How does a protein grip a surface where oily side chains lie among polar groups? This site on the ethanolamine utilization protein EutP from Desulfobotulus mixes prolines, aliphatic groups and aromatic rings with threonines, an arginine and loop backbone. Covering nonpolar atoms is generally favorable, but polar atoms that lose their water need new partners.

The target sequence: MPKTMKRVLLIGENGVGKTALMEALSGQRPATRRPMALEFCGPFINTPGEFLENRRFYPAIITTSADCDMVLMIQDATRISSLFPPQFATLFTRRVLGVVSRAEAPENQVERAKRFLQNAGAKEIVCWNTETGEGLGALKSLIF

The starting binder, a nanobody: EVQLVESGGGLVQAGGSLRLSCVASGITVSTAILAWYRQPPGNERDWVATIFLDILRYADSVKGRFTVSRDNAKNTLYLQMNSLEPEDTATYYCWDMINDIWGQGTLVTVSS

The two are predicted to dock like this:
């Protein structure tokens, strides 16, 4: 039986472009947001960046992912650090895509973001140029 | 305060078995996100396995040979290592992901 709705969980720090990515991929605006709450937009579920900042929320992220078909781990290329712990992706039983946002950044910064995602256990990584939209086609093809 | 104490390491011949223990205090192993790592001599720490609730994940190099389990009454995480190989020689650590706390490690030496 085909699924009636695909669910895709987004994980990343605040400001890495999760909301913009959901809008670009779904063509819809996010639902009403509450502080420290999940945000819904079409097939997408956005975790608040605070869930990554405070590791006590990791169980909530992991249990929510079990109701999803896919997880996107998003790292902004312009960030010099990452909040993703080593091998975090191994806790997800669903397919994980790493996404480098702001891939218009210099190549060394994009490569740094890829290394952060790889250390976190992501095996498939797509770069998304937030200025041109390059990479969105590849993401849509992998998600839908 | 969270503390993790590994034990059970030692010298074992190739093909042998060994069970490591990680006794936890300050957390409850049944709800914690716990992992085993190992550090071979002169190398970086390598991920071995992770356990959270009914989620069990293993590195490809140990699948089918290593098993993670818990004893909730003793608040203890175990790593059962079977069919040991010389390349399994390492200091083994348990790690609490939520608190970012490591144990002191226990040395496993596998002789050929």
């Amino acid at each position: 039986m085909p699924k009636t709705m695909k669910r895709v969980l987004l994980i990343g720090e605040n400001g890495v472009g999760k909301t913009a990515l959901m809008e670009a991929l779904s063509g819809q605006r996010p639902a009403t947001r509450r502080p420290m709450a999940l945000e819904f937009c079409g097939p997408f579920i956005n975790t608040p960046g605070e869930f990554l900042e405070n590791r006590r929320f990791y169980p909530a992220i992991i249990t929510t992912s079990a109701d999803c078909d896919m997880v996107l781990m998003i790292q902004d290329a312009t960030r010099i650090s990452s909040l993703f712990p080593p091998q975090f992706a191994t806790l997800f039983t669903r397919r994980v895509l790493g996404v480098v946002s702001r891939a218009e950044a210099p190549e060394n910064q994009v490569e740094r973001a890829k290394r952060f995602l790889q250390n976190a256990g992501a095996k498939e990584i797509v770069c998304w140029n937030t200025e041109t939209g390059e990479g969105l086609g590849a993401l849509k093809s992998l998600i839908f | 305060e969270v503390q993790l104490v590994e034990s059970g390491g030692g010298l074992v011949q190739a093909g042998g078995s060994l069970r490591l223990s990680c006794v936890a205090s300050g957390i409850t192993v049944s709800t914690a996100i716990l992992a085993w790592y190992r550090q071979p001599p002169g190398n970086e720490r390598d991920w071995v396995a992770t356990i959270f609730l009914d989620i069990l994940r293993y590195a490809d190099s140990v699948k089918g040979r290593f098993t993670v389990s818990r004893d909730n009454a003793k608040n203890t995480l175990y790593l059962q290592m079977n069919s040991l190989e010389p390349e399994d020689t390492a200091t083994y650590y348990c790690w609490d992901m939520i608190n970012d706390i490591w144990g002191q490690g226990t040395l496993v030496t596998v002789s050929s």

All structures and binding effects here are computed rather than measured, and may be mistaken. Numbering is sequential along each chain, with no antibody scheme applied. Each variant is made from, and compared with, the best design so far, called the incumbent.

## Variant 1: position 97

Does Met97→Gln, in the binder's CDR3 loop, raise, lower or preserve binding?

Prediction: It lowers it greatly. Met97 lies against target Tyr58, Pro85, Phe88 and Leu91, while its backbone hydrogen-bonds to target Arg55. The variant has no reliable modelled placement. Glutamine has a similar reach, but its polar amide probably suits this oily patch poorly.

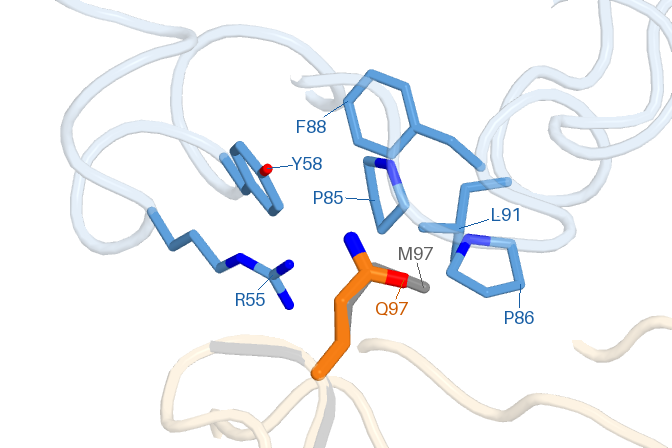
Met97→Gln overlaid on the incumbent's pose, with the old side chain gray, the new one orange, and target Arg55, Tyr58, Pro85, Phe88 and Leu91 blue. Throughout, dashed lines are the polar contacts of just the one model drawn; some don't hold up in repeat predictions, and the text doesn't count them.

## Variant 2: position 57

Is there any binding benefit from Arg57→Met, in CDR2?

Prediction: None; it is a liability. Arg57 rests on target Thr90 and hydrogen-bonds to the backbone of target Thr90 and Phe92. Methionine only grazes target Thr90 and Thr93, and its lack of a side-chain hydrogen-bond donor likely explains the loss.

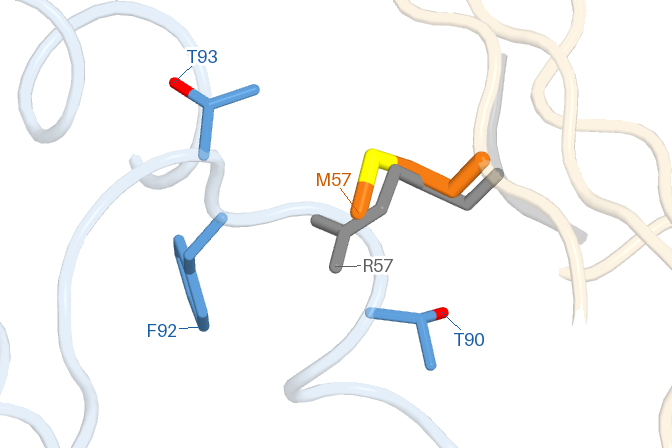
Arg57→Met beside target Thr90, Phe92 and Thr93.

## Variant 3: position 52

Would one anticipate weaker binding with Phe52→Thr, in CDR2?

Prediction: Yes, weaker binding is anticipated. The phenyl ring covers target Pro59 and Ile62, whereas threonine just brushes target Leu91. Binder Thr50 gains a hydrogen bond to target Thr90, but binder Ile33, Thr50 and Arg57 all shed contacts. Threonine seems too small to replace the ring.

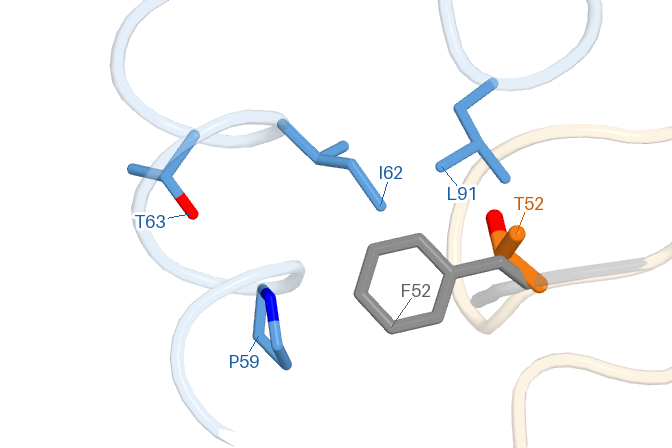
Phe52→Thr with target Pro59, Ile62, Thr63 and Leu91.

## Variant 4: position 52

Claim: the Phe52→Leu variant and the incumbent bind about equally. True or false?

Prediction: False; the variant binds far worse. No dependable pose emerges to show what replaces the ring's contacts with target Pro59 and Ile62. Leucine is also nonpolar, which suggests that size or flatness matters here as well.

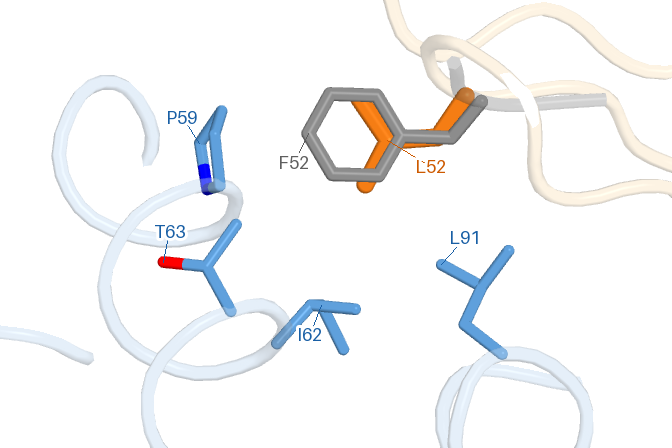
Phe52→Leu with target Pro59, Ile62, Thr63 and Leu91.

## Variant 5: position 52

What does Phe52→Tyr do to binding?

Prediction: It enhances binding, and this variant becomes the incumbent. The ring keeps target Ile62 and trades target Pro59 for Leu91. Binder Thr50 leaves that leucine and hydrogen-bonds to target Thr90, while binder Ile33 loses target Pro59. Aromatic packing combined with the new bond may account for the gain; the tyrosine hydroxyl has no evident partner.

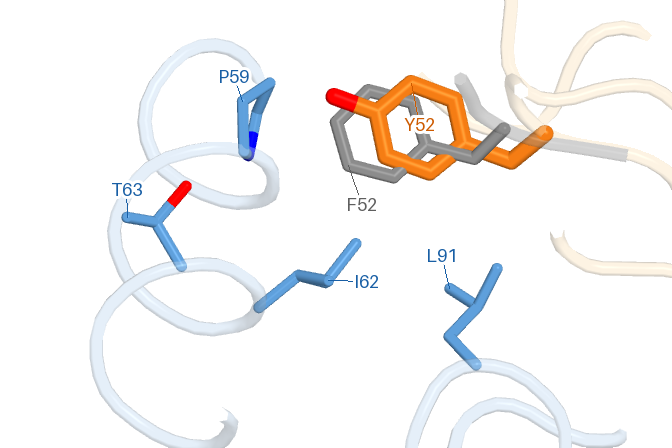
Phe52→Tyr with target Pro59, Ile62, Thr63 and Leu91.

## Variant 6: position 55

Does Ile55→Trp, in the binder's CDR2, raise, lower or preserve binding?

Prediction: It lowers it sharply. In the incumbent, Ile55 sits against target Leu91. With tryptophan the binder cannot be placed with confidence, perhaps because the bulky indole does not fit the space that isoleucine fills.

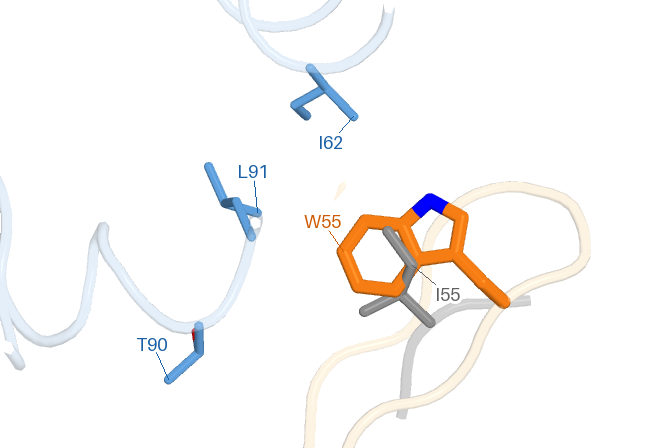
Ile55→Trp near target Ile62, Thr90 and Leu91.

## Variant 7: position 52

Does Tyr52→Ser bring any binding benefit?

Prediction: No, it weakens binding. Tyrosine presses on target Ile62 and Leu91, which serine hardly reaches. Binder Ile55 picks up target Thr93, and binder Arg57 bonds to the backbone of target Phe92, but these do not compensate. A hydroxyl without the ring appears insufficient.

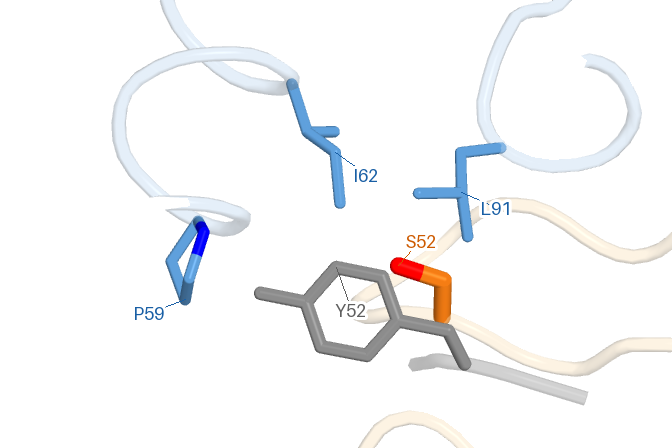
Tyr52→Ser with target Pro59, Ile62 and Leu91.

## Variant 8: position 57

Would one expect the Arg57→Lys variant to bind less well than the incumbent?

Prediction: No; better binding is expected, and Lys57 is carried forward with Tyr52. The incumbent's arginine contacts target Thr90 and hydrogen-bonds to its backbone. Lysine does the same and also bonds to the backbone of target Phe92. Its compact ammonium group may fit this loop's carbonyls better, while supplying the donors that methionine lacks.

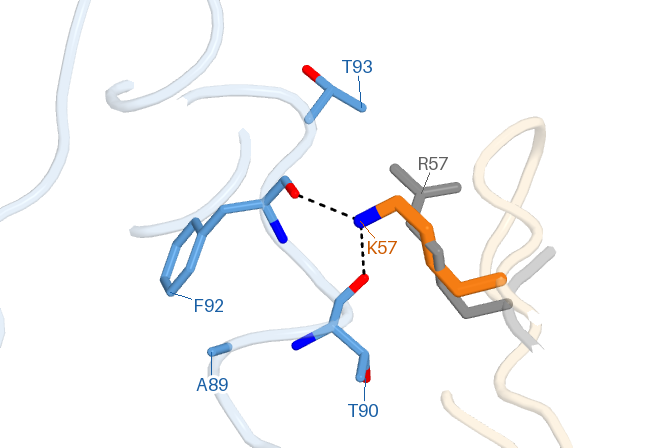
Arg57→Lys beside target Ala89, Thr90, Phe92 and Thr93.

## Variant 9: positions 97 and 100

Claim: Met97→Leu/Asp100→Ala, both in CDR3, leaves binding about the same. True or false?

Prediction: False; binding is much worse. Leu97 keeps the backbone bond to target Arg55 and the contact with target Tyr58, but loses target Pro85, Phe88 and Leu91. Binder Ile33 and Trp95 also part from target Tyr58 and Pro86, respectively. Residue 100 only skims target Arg55 either way. The contacts point toward the shorter, branched leucine, though neither substitution is tested alone.

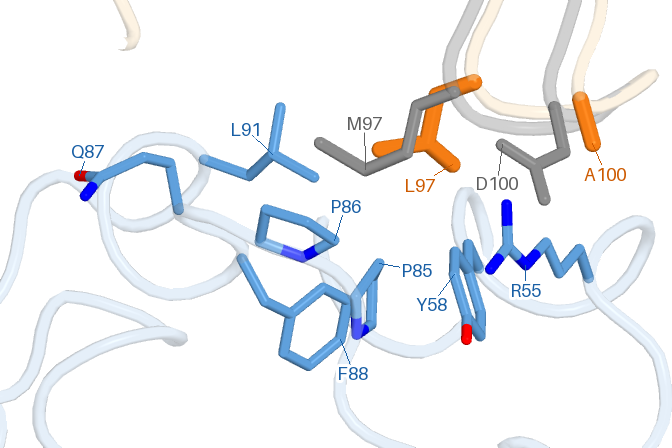
Met97→Leu/Asp100→Ala among target Arg55, Tyr58, Pro85, Pro86, Phe88 and Leu91.

## Variant 10: positions 55 and 100

What does Ile55→Gln/Asp100→Asn do to binding?

Prediction: It impairs binding severely. Binder residue 55 shifts from target Leu91 to Thr93, and Asn100 makes fuller contact with target Arg55 than aspartate does. Giving up a nonpolar pairing with leucine is a plausible cost, but the effects of the substitutions cannot be separated.

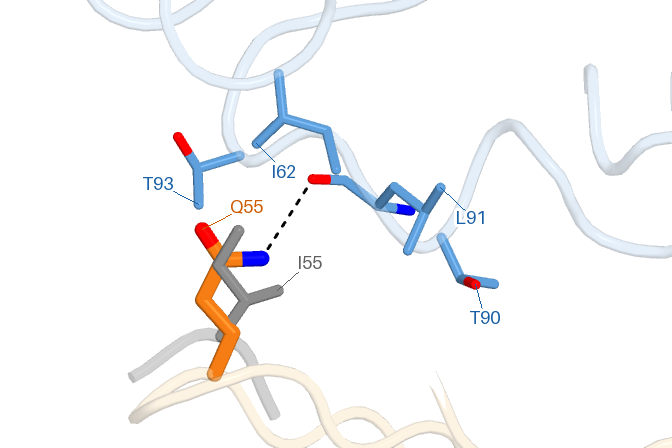
Ile55→Gln near target Ile62, Thr90, Leu91 and Thr93.

## Variant 11: positions 99 and 100

Does Asn99→Ser/Asp100→Arg, in CDR3, raise, lower or preserve binding?

Prediction: It raises it, and both substitutions join the incumbent. Asn99 has no stable contact, and Ser99 merely brushes target Arg55. Arg100 reaches further than aspartate, lying along target Arg55 and Pro85 and hydrogen-bonding to target Tyr58. Binder Thr50 and Tyr52 gain packing against target Leu91, and the backbone bond to target Arg55 passes from binder Met97 to Ile98. These contacts apparently outweigh the cost of bringing positive charges together, although serine may share the credit.

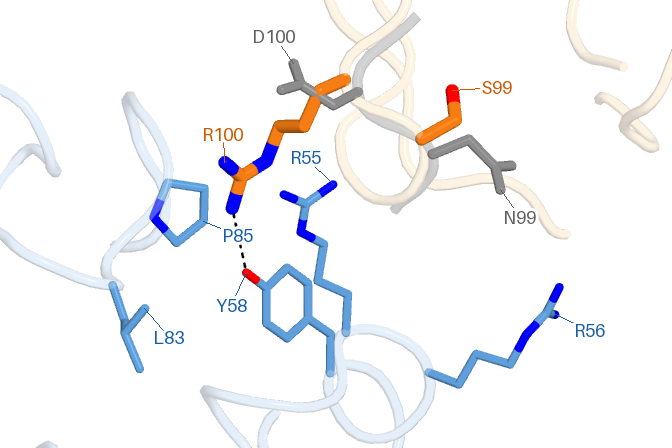
Asn99→Ser/Asp100→Arg with target Arg55, Arg56, Tyr58, Leu83 and Pro85.

## Variant 12: positions 55 and 95

Is there any binding benefit from Ile55→Leu/Trp95→Leu, in CDR2 and CDR3?

Prediction: None; the pair is a major liability. Binder Ile55 normally meets target Leu91, and Trp95 meets target Pro86, but the variant has no trustworthy pose. Both positions stay nonpolar, so altered shape at either could be responsible.

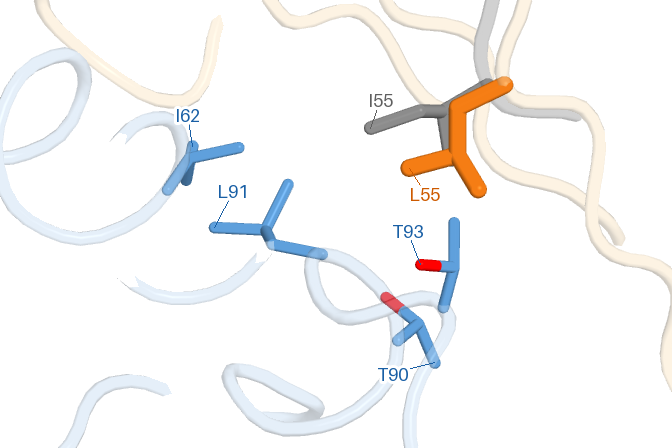
Ile55→Leu near target Ile62, Thr90, Leu91 and Thr93.

## Variant 13: position 52

Would one anticipate weaker binding with Tyr52→Arg?

Prediction: Yes, binding is expected to weaken. Arginine contacts target Pro59 in place of Ile62 and Leu91. It has ample length, but a flexible, charged chain probably covers these nonpolar residues less well than a ring does.

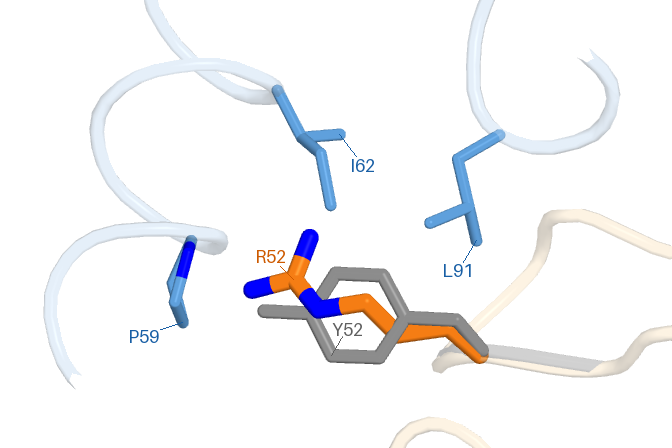
Tyr52→Arg with target Pro59, Ile62 and Leu91.

## Variant 14: position 95

Claim: the Trp95→Gln variant and the incumbent bind about equally. True or false?

Prediction: False; the variant binds far worse. Tryptophan rests on target Pro86, while glutamine finds no lasting partner, and binder Thr50 loses target Leu91. Aromatic faces often pair well with proline rings, and removing that pairing is the likely cost.

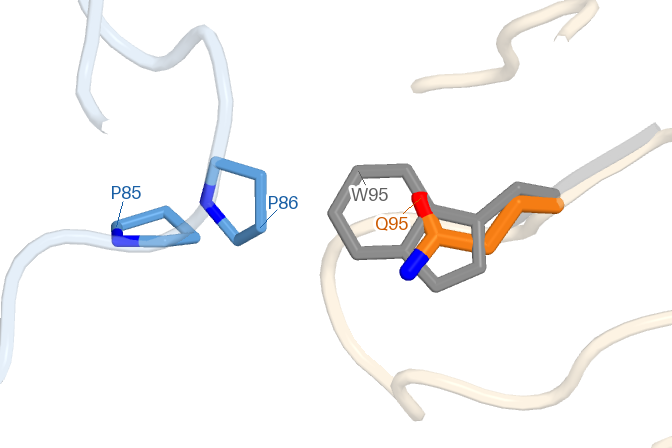
Trp95→Gln beside target Pro85 and Pro86.

## Variant 15: positions 33 and 52

How does Ile33→Tyr/Tyr52→Ala, in CDR1 and CDR2, affect binding?

Prediction: It impairs binding greatly. In the incumbent, Ile33 touches target Tyr58 and Leu91, and Tyr52 touches target Ile62 and Leu91. The variant's placement is uncertain. The result agrees with earlier losses of the ring at 52, though crowding at 33 may contribute.

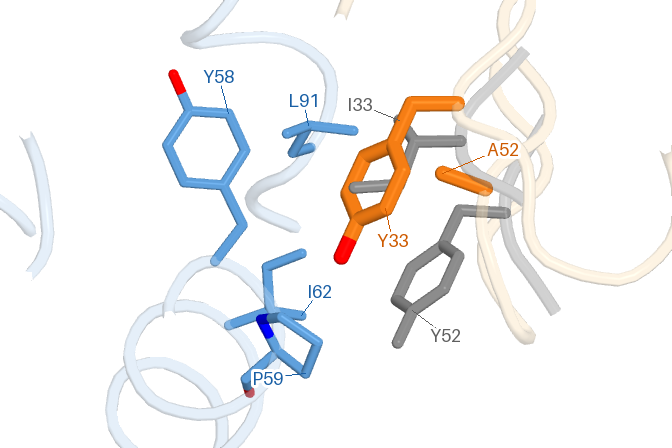
Ile33→Tyr/Tyr52→Ala with target Tyr58, Pro59, Ile62 and Leu91.

## Variant 16: positions 50 and 98

Does Thr50→Asp/Ile98→Trp, in CDR2 and CDR3, raise, lower or preserve binding?

Prediction: It lowers it by a wide margin. Thr50 hydrogen-bonds to target Thr90 and touches target Leu91, while Ile98 engages target Arg55 through packing and a backbone bond. No convincing pose remains. A buried charge at 50 or excess bulk at 98 could each be the cause.

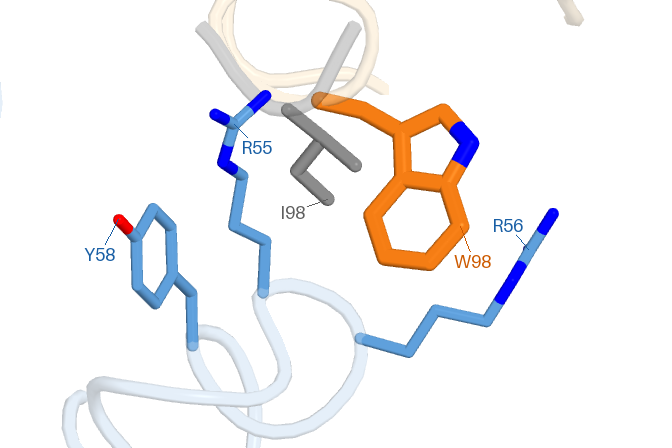
Ile98→Trp overlaid on the incumbent's pose, with target Arg55, Arg56 and Tyr58.

## Variant 17: position 100

Does Arg100→Asn offer any binding benefit?

Prediction: No, it is a liability. Asparagine still contacts target Arg55 and removes the like-charge pairing, but loses target Pro85 and the bond to target Tyr58. Binder Thr50 and Tyr52 lose target Leu91, binder Ile98 gains target Pro59, and the backbone bond to target Arg55 reverts to binder Met97. Because Ser99 stays, this comparison supports a contribution from Arg100 itself.

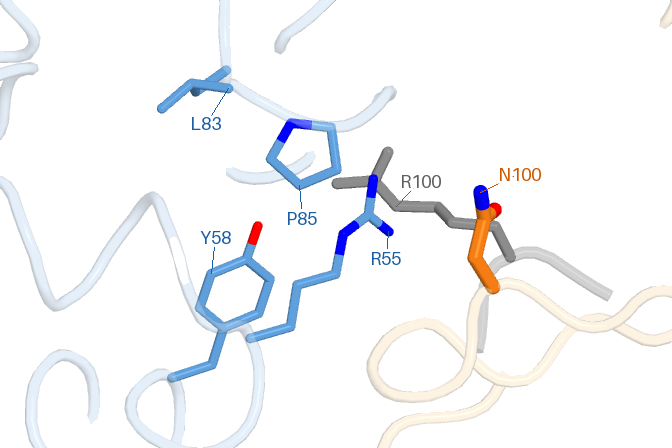
Arg100→Asn with target Arg55, Tyr58, Leu83 and Pro85.

## Variant 18: position 50

Would one expect the Thr50→Leu variant to bind less well than the incumbent?

Prediction: Yes, weaker binding is expected. Leucine maintains contact with target Leu91 but loses the hydrogen bond to target Thr90. Threonine's hydroxyl seems worth more here than extra nonpolar bulk.

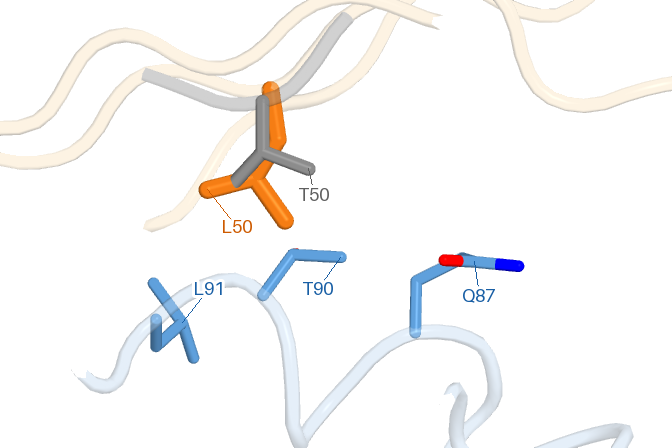
Thr50→Leu beside target Gln87, Thr90 and Leu91.

## What the target asks of a binder

The best design overall is variant 11, which carries Phe52→Tyr/Arg57→Lys/Asn99→Ser/Asp100→Arg. It is predicted to bind far better than the starting nanobody, and its interface is modelled with confidence.

Its sequence: EVQLVESGGGLVQAGGSLRLSCVASGITVSTAILAWYRQPPGNERDWVATIYLDILKYADSVKGRFTVSRDNAKNTLYLQMNSLEPEDTATYYCWDMISRIWGQGTLVTVSS

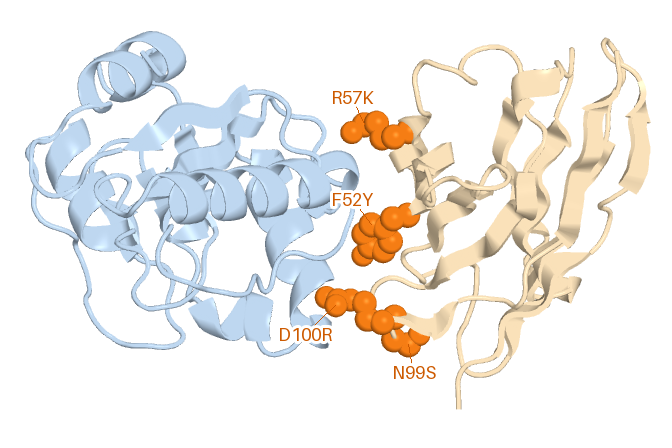
The final complex, with the target pale blue, the binder pale orange and the side chains that differ from the start as orange spheres.

The predictions favor closely fitted nonpolar side chains around target Leu91 and the nearby prolines. That means an aromatic ring at binder position 52, preferably tyrosine, against target Ile62 and Leu91; methionine at 97 across target Tyr58, Pro85, Phe88 and Leu91; tryptophan at 95 on target Pro86; and isoleucine at 55. Binder Ile33 and Ile98 also line the interface but are never changed alone, and framework Trp47, against target Gln87 and Thr90, is untested.

For the polar groups, the predictions favor well-placed hydrogen-bonding partners on the binder: Thr50 for target Thr90, Lys57 for the backbone of target Thr90 and Phe92, and Arg100 for target Tyr58, despite the neighboring positive charge.

They argue against removing the ring at binder position 52, putting glutamine at 95 or 97, placing tryptophan at 55, or trading the hydrogen bonds at 50 and 57 for oily side chains. Even one nonpolar residue is no safe stand-in for another, since every variant that introduces leucine is predicted to bind worse.